A binder for this site on an HPt domain-containing protein faces a problem of mixed chemistry. The largely helical surface interleaves methionine and aliphatic side chains with hydroxyls, amides and charged groups. Covering the nonpolar atoms releases water favorably, whereas covering the polar ones carries a cost unless they find new partners.

The target sequence is: MGIKIDLTYLKNMSAGDNGLIKEMIDIFIEQVPEFISEMKSAIKNDDSKALAAVAHKAKSSVAVIGITELAEFLKKLEIIALNNERKNEYPEFLNYFETVSNEAIKELNKISLEL

The starting design, a 94-residue minibinder, is: DEEVEEVLAAAKEMYDSEDEDVKEDSYRQIRRLLRKVGAKSPEAEREAEELEEEAKELLERLKAAQAAGEGPSAVGGYFRATVVRLIRFFLKNS

Backbone model:
């Protein structure tokens, strides 16, 4: 039902150190508001290059955490923005990112408590 | 593909490998990535230089633990702290 988070990468890279996994989760949670703010600014300024840059950076963070749905979305968003396409849909893309990211944060907090 | 993923893979290899040459190659890859991303700004360069020294110290501690017949977990606190600082740097500056 909730967002699927694949912890295989995190568990492998942490060498089984739950403290490291918790810190990586905390880093991602800190970054999400910054990504959203940067996306809002890029859209407001009609700056598709800046939107592509934020999508690229956010893709790195979600890939580390293993949020496959967001990684796939951000890959597409980066390409769309680089090609200066579908600008009328950018506010909808931001809303999707916000919604799914907030759901992912809820799931990550749950995971972190159980570590 | 991404610098943060490459640095994590290199750090894990440095931690896991029993081959000192592999550990040293892994450190050199971390150093290369730090220098690549550090070149983006004077602030990033200063942080990358500090992290290069920390990664070198991590390498030396891992080698010392292995020479003493201990597993890499003897360095685990330092490893975690170093990896977290590396991750923060690459996510911030990549």
């Amino acid at each position: 039902m909730g967002i699927k988070i694949d912890l295989t990468y995190l568990k492998n890279m942490s060498a089984g150190d739950n403290g490291l996994i918790k810190e990586m989760i905390d880093i991602f949670i800190e970054q999400v508001p910054e990504f959203i703010s940067e996306m809002k600014s890029a859209i407001k300024n009609d700056d598709s290059k800046a939107l592509a840059a934020v999508a690229h950076k956010a893709k790195s963070s979600v890939a580390v955490i293993g949020i496959t749905e967001l990684a796939e979305f951000l890959k597409k968003l980066e390409i769309i923005a680089l090609n200066n396409e579908r600008k009328n849909e950018y506010p909808e893309f931001l809303n999707y990112f916000e919604t799914v990211s907030n759901e992912a944060i809820k799931e990550l907090n749950k995971i972190s408590l159980e570590l | 593909d991404e610098e943060v993923e490459e640095v994590l893979a290199a750090a894990k290899e440095m931690y896991d490998s029993e081959d000192e040459d592999v550990k040293e190659d892994s450190y050199r890859q971390i150093r290369r990535l730090l220098r690549k991303v550090g070149a983006k700004s004077p602030e990033a360069e200063r942080e990358a230089e500090e992290l290069e020294e920390e990664a070198k110290e991590l390498l030396e501690r891992l080698k010392a633990a292995q020479a003493a017949g201990e597993g890499p977990s003897a360095v685990g606190g330092y490893f975690r702290a170093t990896v977290v600082r590396l991750i923060r740097f690459f996510l911030k500056n990549s």

All structures and binding changes described here are computational predictions rather than observations. The binder meets the target mainly through helix 1, which lies against target Tyr9, Asn12, Met13, Ala15 and Val64, and helix 4, which follows the target from Asp17 to Gln31 and also reaches Ser61. Each step makes one mutation in the reference, the best design up to that point, and is judged against it.

## Step 1: L8E

L8E puts a carboxylate in helix 1, where binder Leu8 rests against target Tyr9, Met13 and Val64. In the prediction, the mutation appears to compromise binding, and the starting design remains the reference. No reliable pose emerges, but burying a charge among these largely nonpolar side chains is a likely cost.

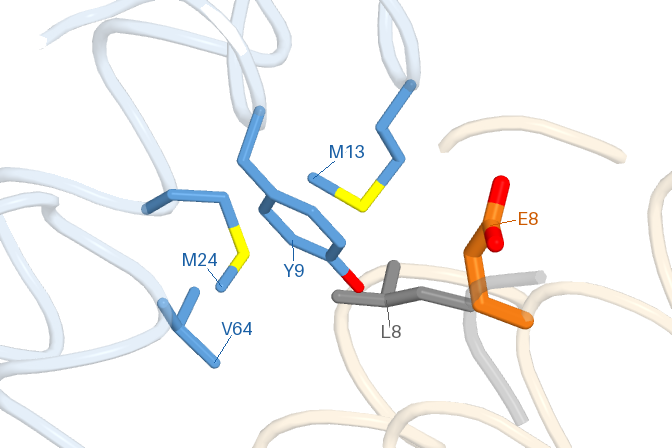
L8E beside target Tyr9, Met13, Met24 and Val64, with the old side chain in gray, the new one in orange and target residues in blue. The close-ups each come from a single predicted structure, whose polar contacts are dashed; the text counts only contacts that most of the models share.

## Step 2: L91Q

In helix 4, L91Q replaces a leucine that touches target Gln31 and Ser61. The computed ranking places the variant below the reference, so leucine stays. The new contacts are uncertain. Although both target neighbors are polar, the position may reward nonpolar contact more than an additional amide.

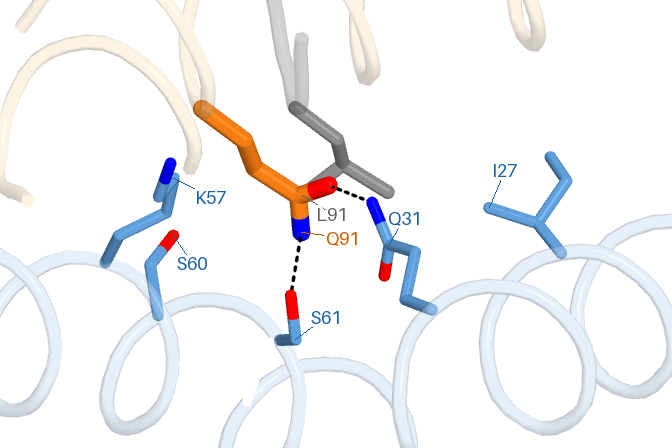
L91Q with target Ile27, Gln31 and Ser61.

## Step 3: L8Y

L8Y sets a phenol ring in place of the leucine contacting target Tyr9, Met13 and Val64. This mutation is predicted to disfavor binding and is not kept. Binder Tyr8 hydrogen-bonds to the backbone of target Met13 and Ser14 and leans on Met13 and Leu20, but the pose shifts. Binder Val4 loses target Val64, and binder Lys12 loses target Asn12 and Met13, suggesting that the ring fits only at its neighbors' expense.

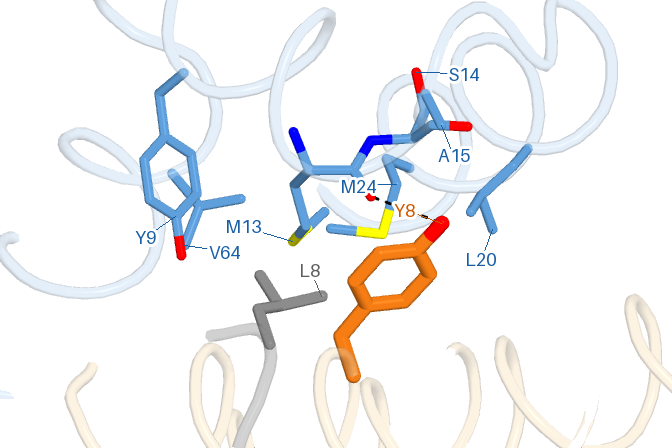
L8Y among target Tyr9, Met13, Ser14, Leu20 and Val64.

## Step 4: R80Q

Binder Arg80, in helix 4, forms a salt bridge with target Asp17 and lies along Gly19 and Leu20. R80Q makes it shorter and neutral. The modelled variant seems to bind less strongly than the reference, and arginine is retained. Its pose is unresolved, though glutamine's inability to form the salt bridge is a plausible cause.

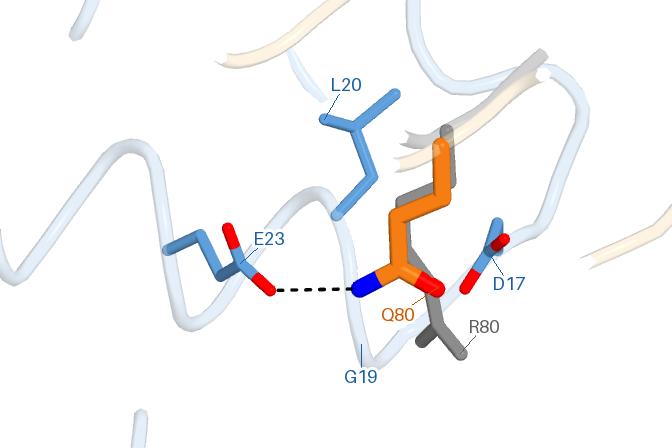
R80Q near target Asp17, Gly19, Leu20 and Glu23.

## Step 5: E5F

E5F replaces a helix 1 glutamate that only grazes target Tyr9, Ala63 and Val64. According to the calculation, it appears to boost binding, and the variant becomes the reference. Binder Phe5 settles against all three residues. The ring probably covers a hydrophobic patch that a carboxylate, which prefers to stay hydrated, leaves mostly unused.

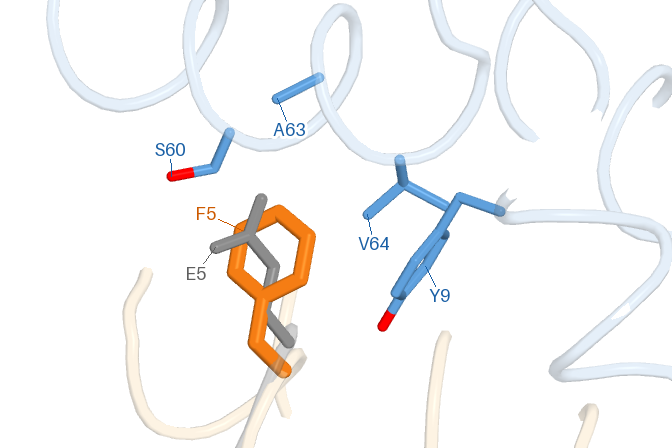
E5F with target Tyr9, Ala63 and Val64.

## Step 6: R88I

Binder Arg88, in helix 4, lies against target Ile27 and pairs its charge with Glu30. R88I substitutes a branched hydrocarbon. The prediction places this variant below the reference, and it is set aside. Isoleucine preserves the contact with target Ile27 but not the salt bridge, which points to the ion pair as a useful part of arginine's contribution.

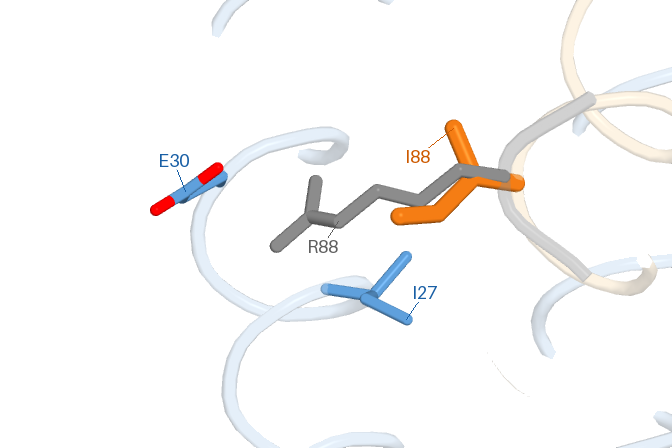
R88I beside target Ile27 and Glu30.

## Step 7: K12F

K12F introduces an aromatic ring in helix 1, where the reference's lysine touches target Met13. The mutation strongly disfavors predicted binding, so lysine remains. There is no dependable structure from which to read the cause, although a rigid, uncharged ring may be a poor substitute for a flexible chain with a polar tip.

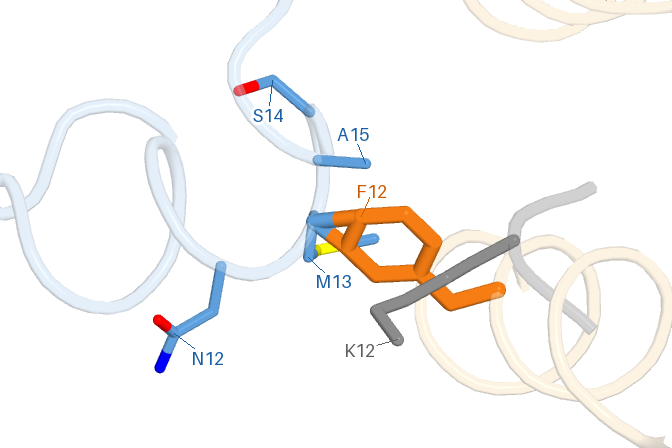
K12F near target Asn12, Met13, Ser14 and Ala15.

## Step 8: R80M

R80M keeps a long side chain but removes the charge from the arginine that engages target Asp17, Gly19 and Leu20. It seems from the model that this variant binds far less strongly than the reference, which is unchanged. In a shifted pose, binder Met80 contacts target Met13, Ser14, Leu20 and Met24, while binder Val83 parts from target Leu20. The lost salt bridge may have helped hold helix 4 in register, and the new nonpolar contacts do not appear to compensate.

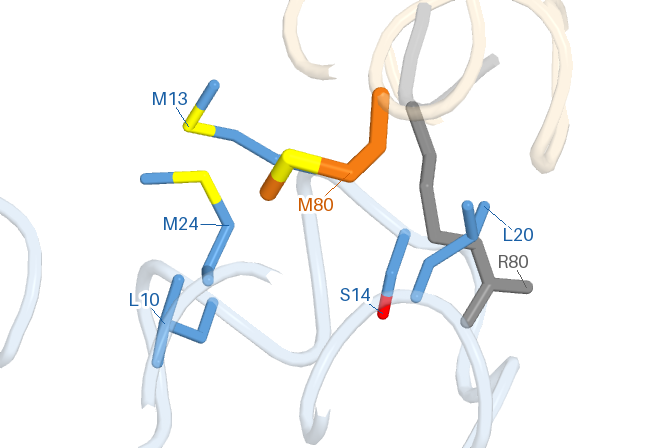
R80M with target Met13, Ser14, Leu20 and Met24, the old binder laid onto the new pose.

## Step 9: R80G

R80G removes altogether the side chain that reaches target Asp17, Gly19 and Leu20. As computed, it appears to weaken binding and is dropped. Binder Gly80 scarcely reaches target Leu20, although binder Phe79 gains a contact with target Met13. Glutamine, methionine and glycine all lack a positive charge, so losing the pairing with target Asp17 is the simplest shared explanation.

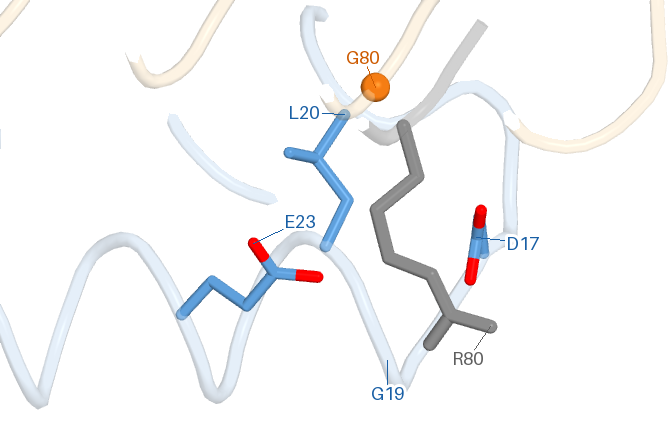
R80G beside target Asp17, Gly19, Leu20 and Glu23.

## Step 10: R88L

R88L puts leucine in place of the arginine spanning target Ile27 and Glu30. Its predicted binding falls below that of the reference, and arginine stays. Leucine still touches target Ile27, but the salt bridge is gone, and binder Arg80 also loses its close packing with target Asp17. Because leucine suits a helix better than isoleucine does, the missing charge explains both results more readily than helix stability.

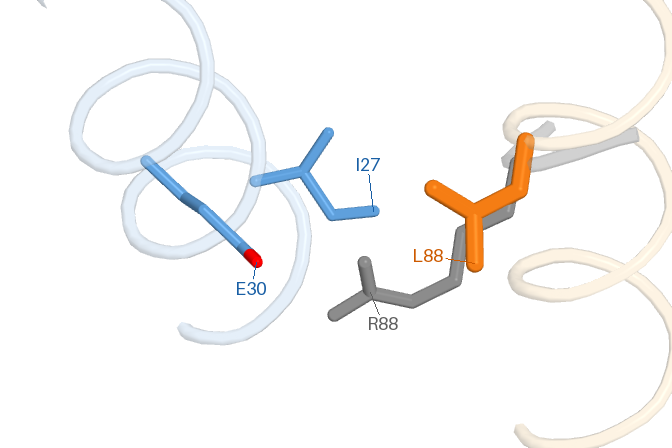
R88L with target Ile27 and Glu30.

## Step 11: L91F

L91F enlarges a helix 4 leucine that, in the current reference, contacts target Gln31. The mutation is predicted to favor binding, making E5F+L91F the new reference. Binder Phe91 reaches target Ile27, Ser61 and Val64 as well as Gln31. The broad ring likely fills the space between these two helical stretches of the target more completely than leucine can.

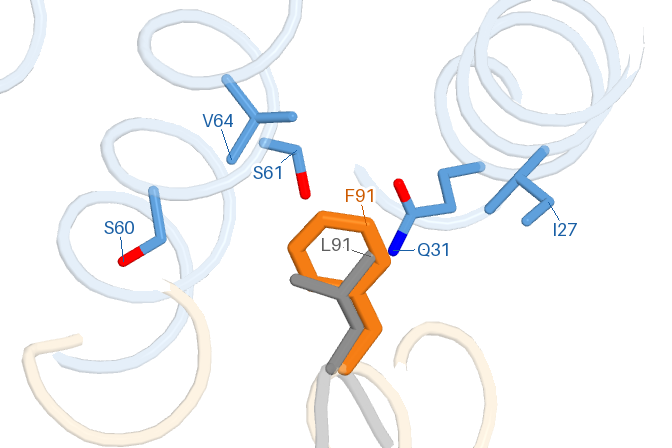
L91F among target Ile27, Gln31, Ser61 and Val64.

## Step 12: F5D

F5D exchanges the ring covering target Tyr9, Ala63 and Val64 for a short acidic side chain. The variant is expected to bind less strongly than the reference, so phenylalanine is kept. Binder Asp5 hydrogen-bonds to target Tyr9, and binder Ile87 picks up target Ile27, but the ring's contacts disappear. Together with the original glutamate, this suggests that nonpolar coverage is worth more here than an acidic group, even a hydrogen-bonded one.

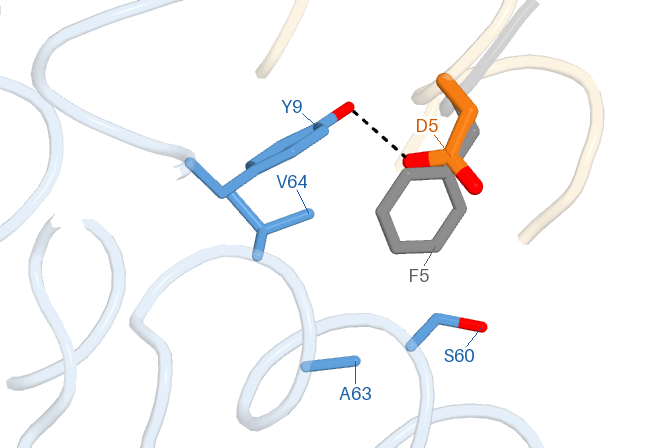
F5D near target Tyr9, Ala63 and Val64.

## Step 13: F91V

F91V shrinks the side chain that spans target Ile27, Gln31, Ser61 and Val64. In the calculation, it appears to compromise binding and is not carried forward. Binder Val91 only brushes target Gln31 and Ser61. Hydrophobic character alone therefore seems insufficient without the length to cross the interface.

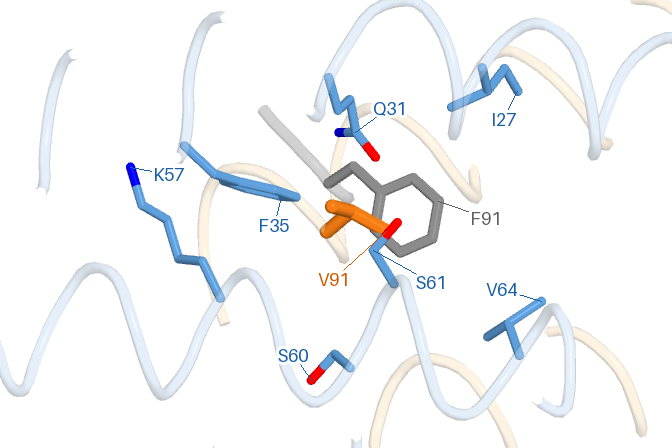
F91V with target Ile27, Gln31, Ser61 and Val64.

## Step 14: K12L

Binder Lys12 now lies against target Asn12 and Met13, and K12L makes it purely aliphatic. The computed ranking puts the variant far below the reference, which stands. Leucine keeps target Met13 and adds Ala15, but no longer touches Asn12. Losing lysine's reach and polar end may matter, although this modest exchange of contacts does not explain the size of the drop.

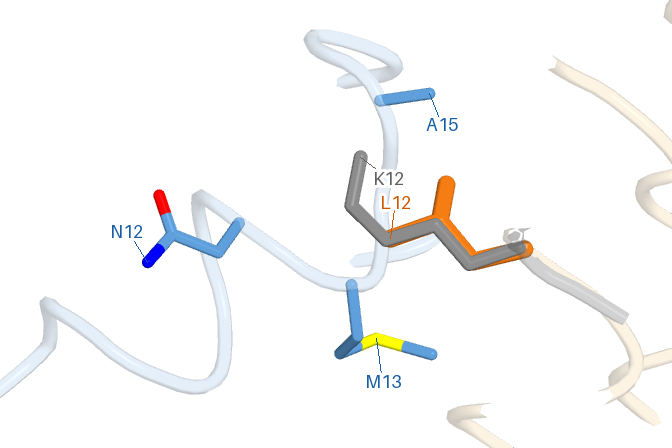
K12L beside target Asn12, Met13 and Ala15.

## Step 15: F91Q

F91Q places an amide where the ring meets target Ile27, Gln31, Ser61 and Val64. The change disfavors binding in the model, and phenylalanine remains. Binder Gln91 forms a hydrogen bond to target Gln31. Elsewhere, binder Val83 gains target Met13, while binder Tyr15 loses target Ala15. The hydrogen bond probably cannot repay the lost nonpolar surface, in keeping with the L91Q result.

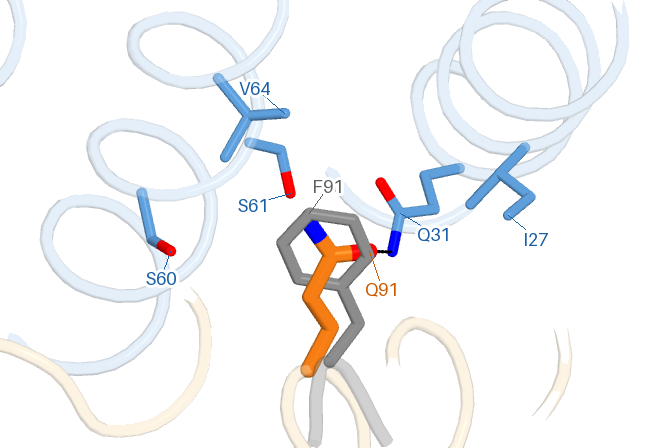
F91Q near target Ile27, Gln31, Ser61 and Val64.

## Step 16: K12Y

K12Y substitutes a hydroxyl-bearing ring for the lysine beside target Asn12 and Met13. The variant is predicted to bind far less strongly than the reference and is discarded. Its placement on the target is too uncertain to interpret. With phenylalanine, leucine and tyrosine all faring much worse, the position seems to depend on lysine's charge, its flexibility or both.

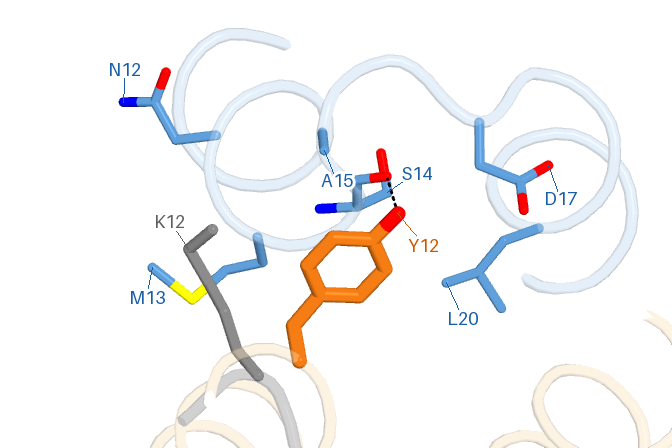
K12Y with target Asn12, Met13, Ser14 and Ala15.

## Step 17: I87A

I87A trims a helix 4 isoleucine that contacts target Met24 to a single methyl group. According to the prediction, this appears to boost binding, and E5F+I87A+L91F becomes the reference. Binder Ala87 still touches target Met24, which binder Phe91 now reaches too. Salt bridges also form from binder Glu2 to target Lys59 and from binder Arg80 to target Glu23. The smaller residue may let the surfaces settle closer together, and alanine's preference for helices could help.

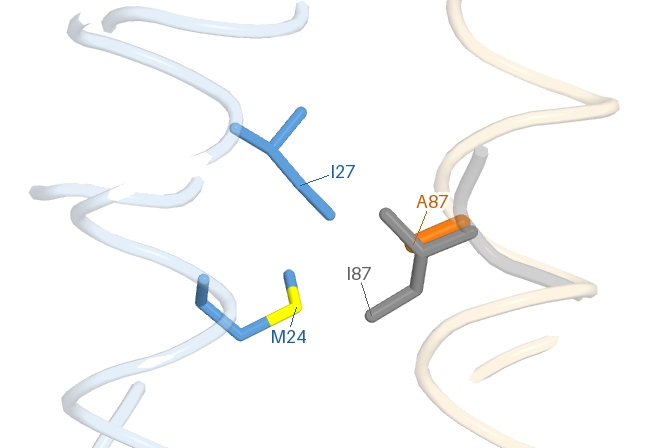
I87A beside target Met24 and Ile27.

## Step 18: D16V

D16V replaces a helix 1 aspartate that makes no persistent contact with the target. The calculation ranks the variant above the reference, and the mutation is carried forward. Binder Val16 only skims target Ala15. Elsewhere, binder Leu8 gains contact with target Met13 and binder Phe79 with target Leu20, while binder Arg80 trades its salt bridge to target Glu23 for simple packing. Valine's own contact hardly explains the gain, which may be indirect.

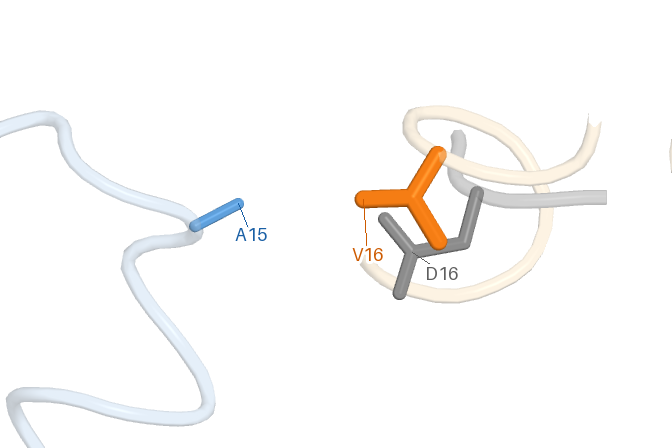
D16V near target Ala15.

## Step 19: Y78F

Y78F removes the hydroxyl from a helix 4 tyrosine that has no lasting contact with the target. Its predicted influence on binding is about neutral, and the reference keeps tyrosine. Binder Phe78 likewise stays clear of the target, which is probably why the change matters so little.

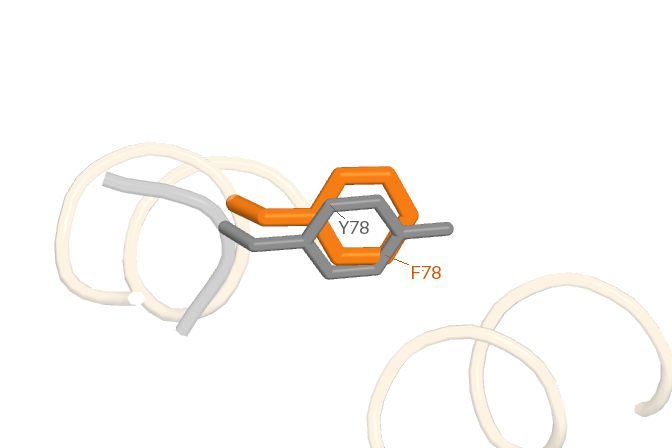
Y78F, with no target residue close enough to be drawn.

## The final design and the preferences of the site

The best design overall is E5F+D16V+I87A+L91F, with the sequence: DEEVFEVLAAAKEMYVSEDEDVKEDSYRQIRRLLRKVGAKSPEAEREAEELEEEAKELLERLKAAQAAGEGPSAVGGYFRATVVRLARFFFKNS

Its predicted binding is far better than that of the starting design, and its interface is modelled with confidence.

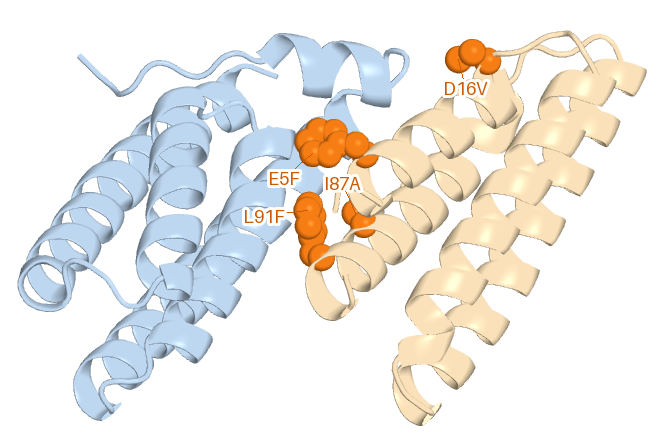
The whole final complex, with the target in pale blue, the binder in pale orange and side chains that differ from the start as orange spheres.

The predictions favor nonpolar side chains sized to their positions. Phenylalanine suits binder position 5, over target Tyr9, Ala63 and Val64, and position 91, against target Met24, Ile27, Gln31, Ser61 and Val64. Leucine is preferred at binder position 8, beside target Tyr9, Met13 and Val64, and the small alanine at position 87, opposite target Met24. Valine outranks aspartate at the binder's peripheral position 16. Binder Tyr15, Phe79, Val83 and Val84 add further contacts, although no mutation tests their preferences.

Around these contacts, the predictions favor long, positively charged side chains. Binder Arg80 pairs with target Asp17, binder Arg88 pairs with target Glu30 while covering Ile27, and binder Lys12 hydrogen-bonds to both the backbone and side chain of target Asn12. Uncharged replacements at these three binder positions are disfavored, most sharply the aromatics and leucine at 12 and methionine at 80. The predictions also argue against acids at binder positions 5 and 8, tyrosine at 8, isoleucine's bulk at 87, and small or polar residues at 91, even where the substitute offers a new hydrogen bond.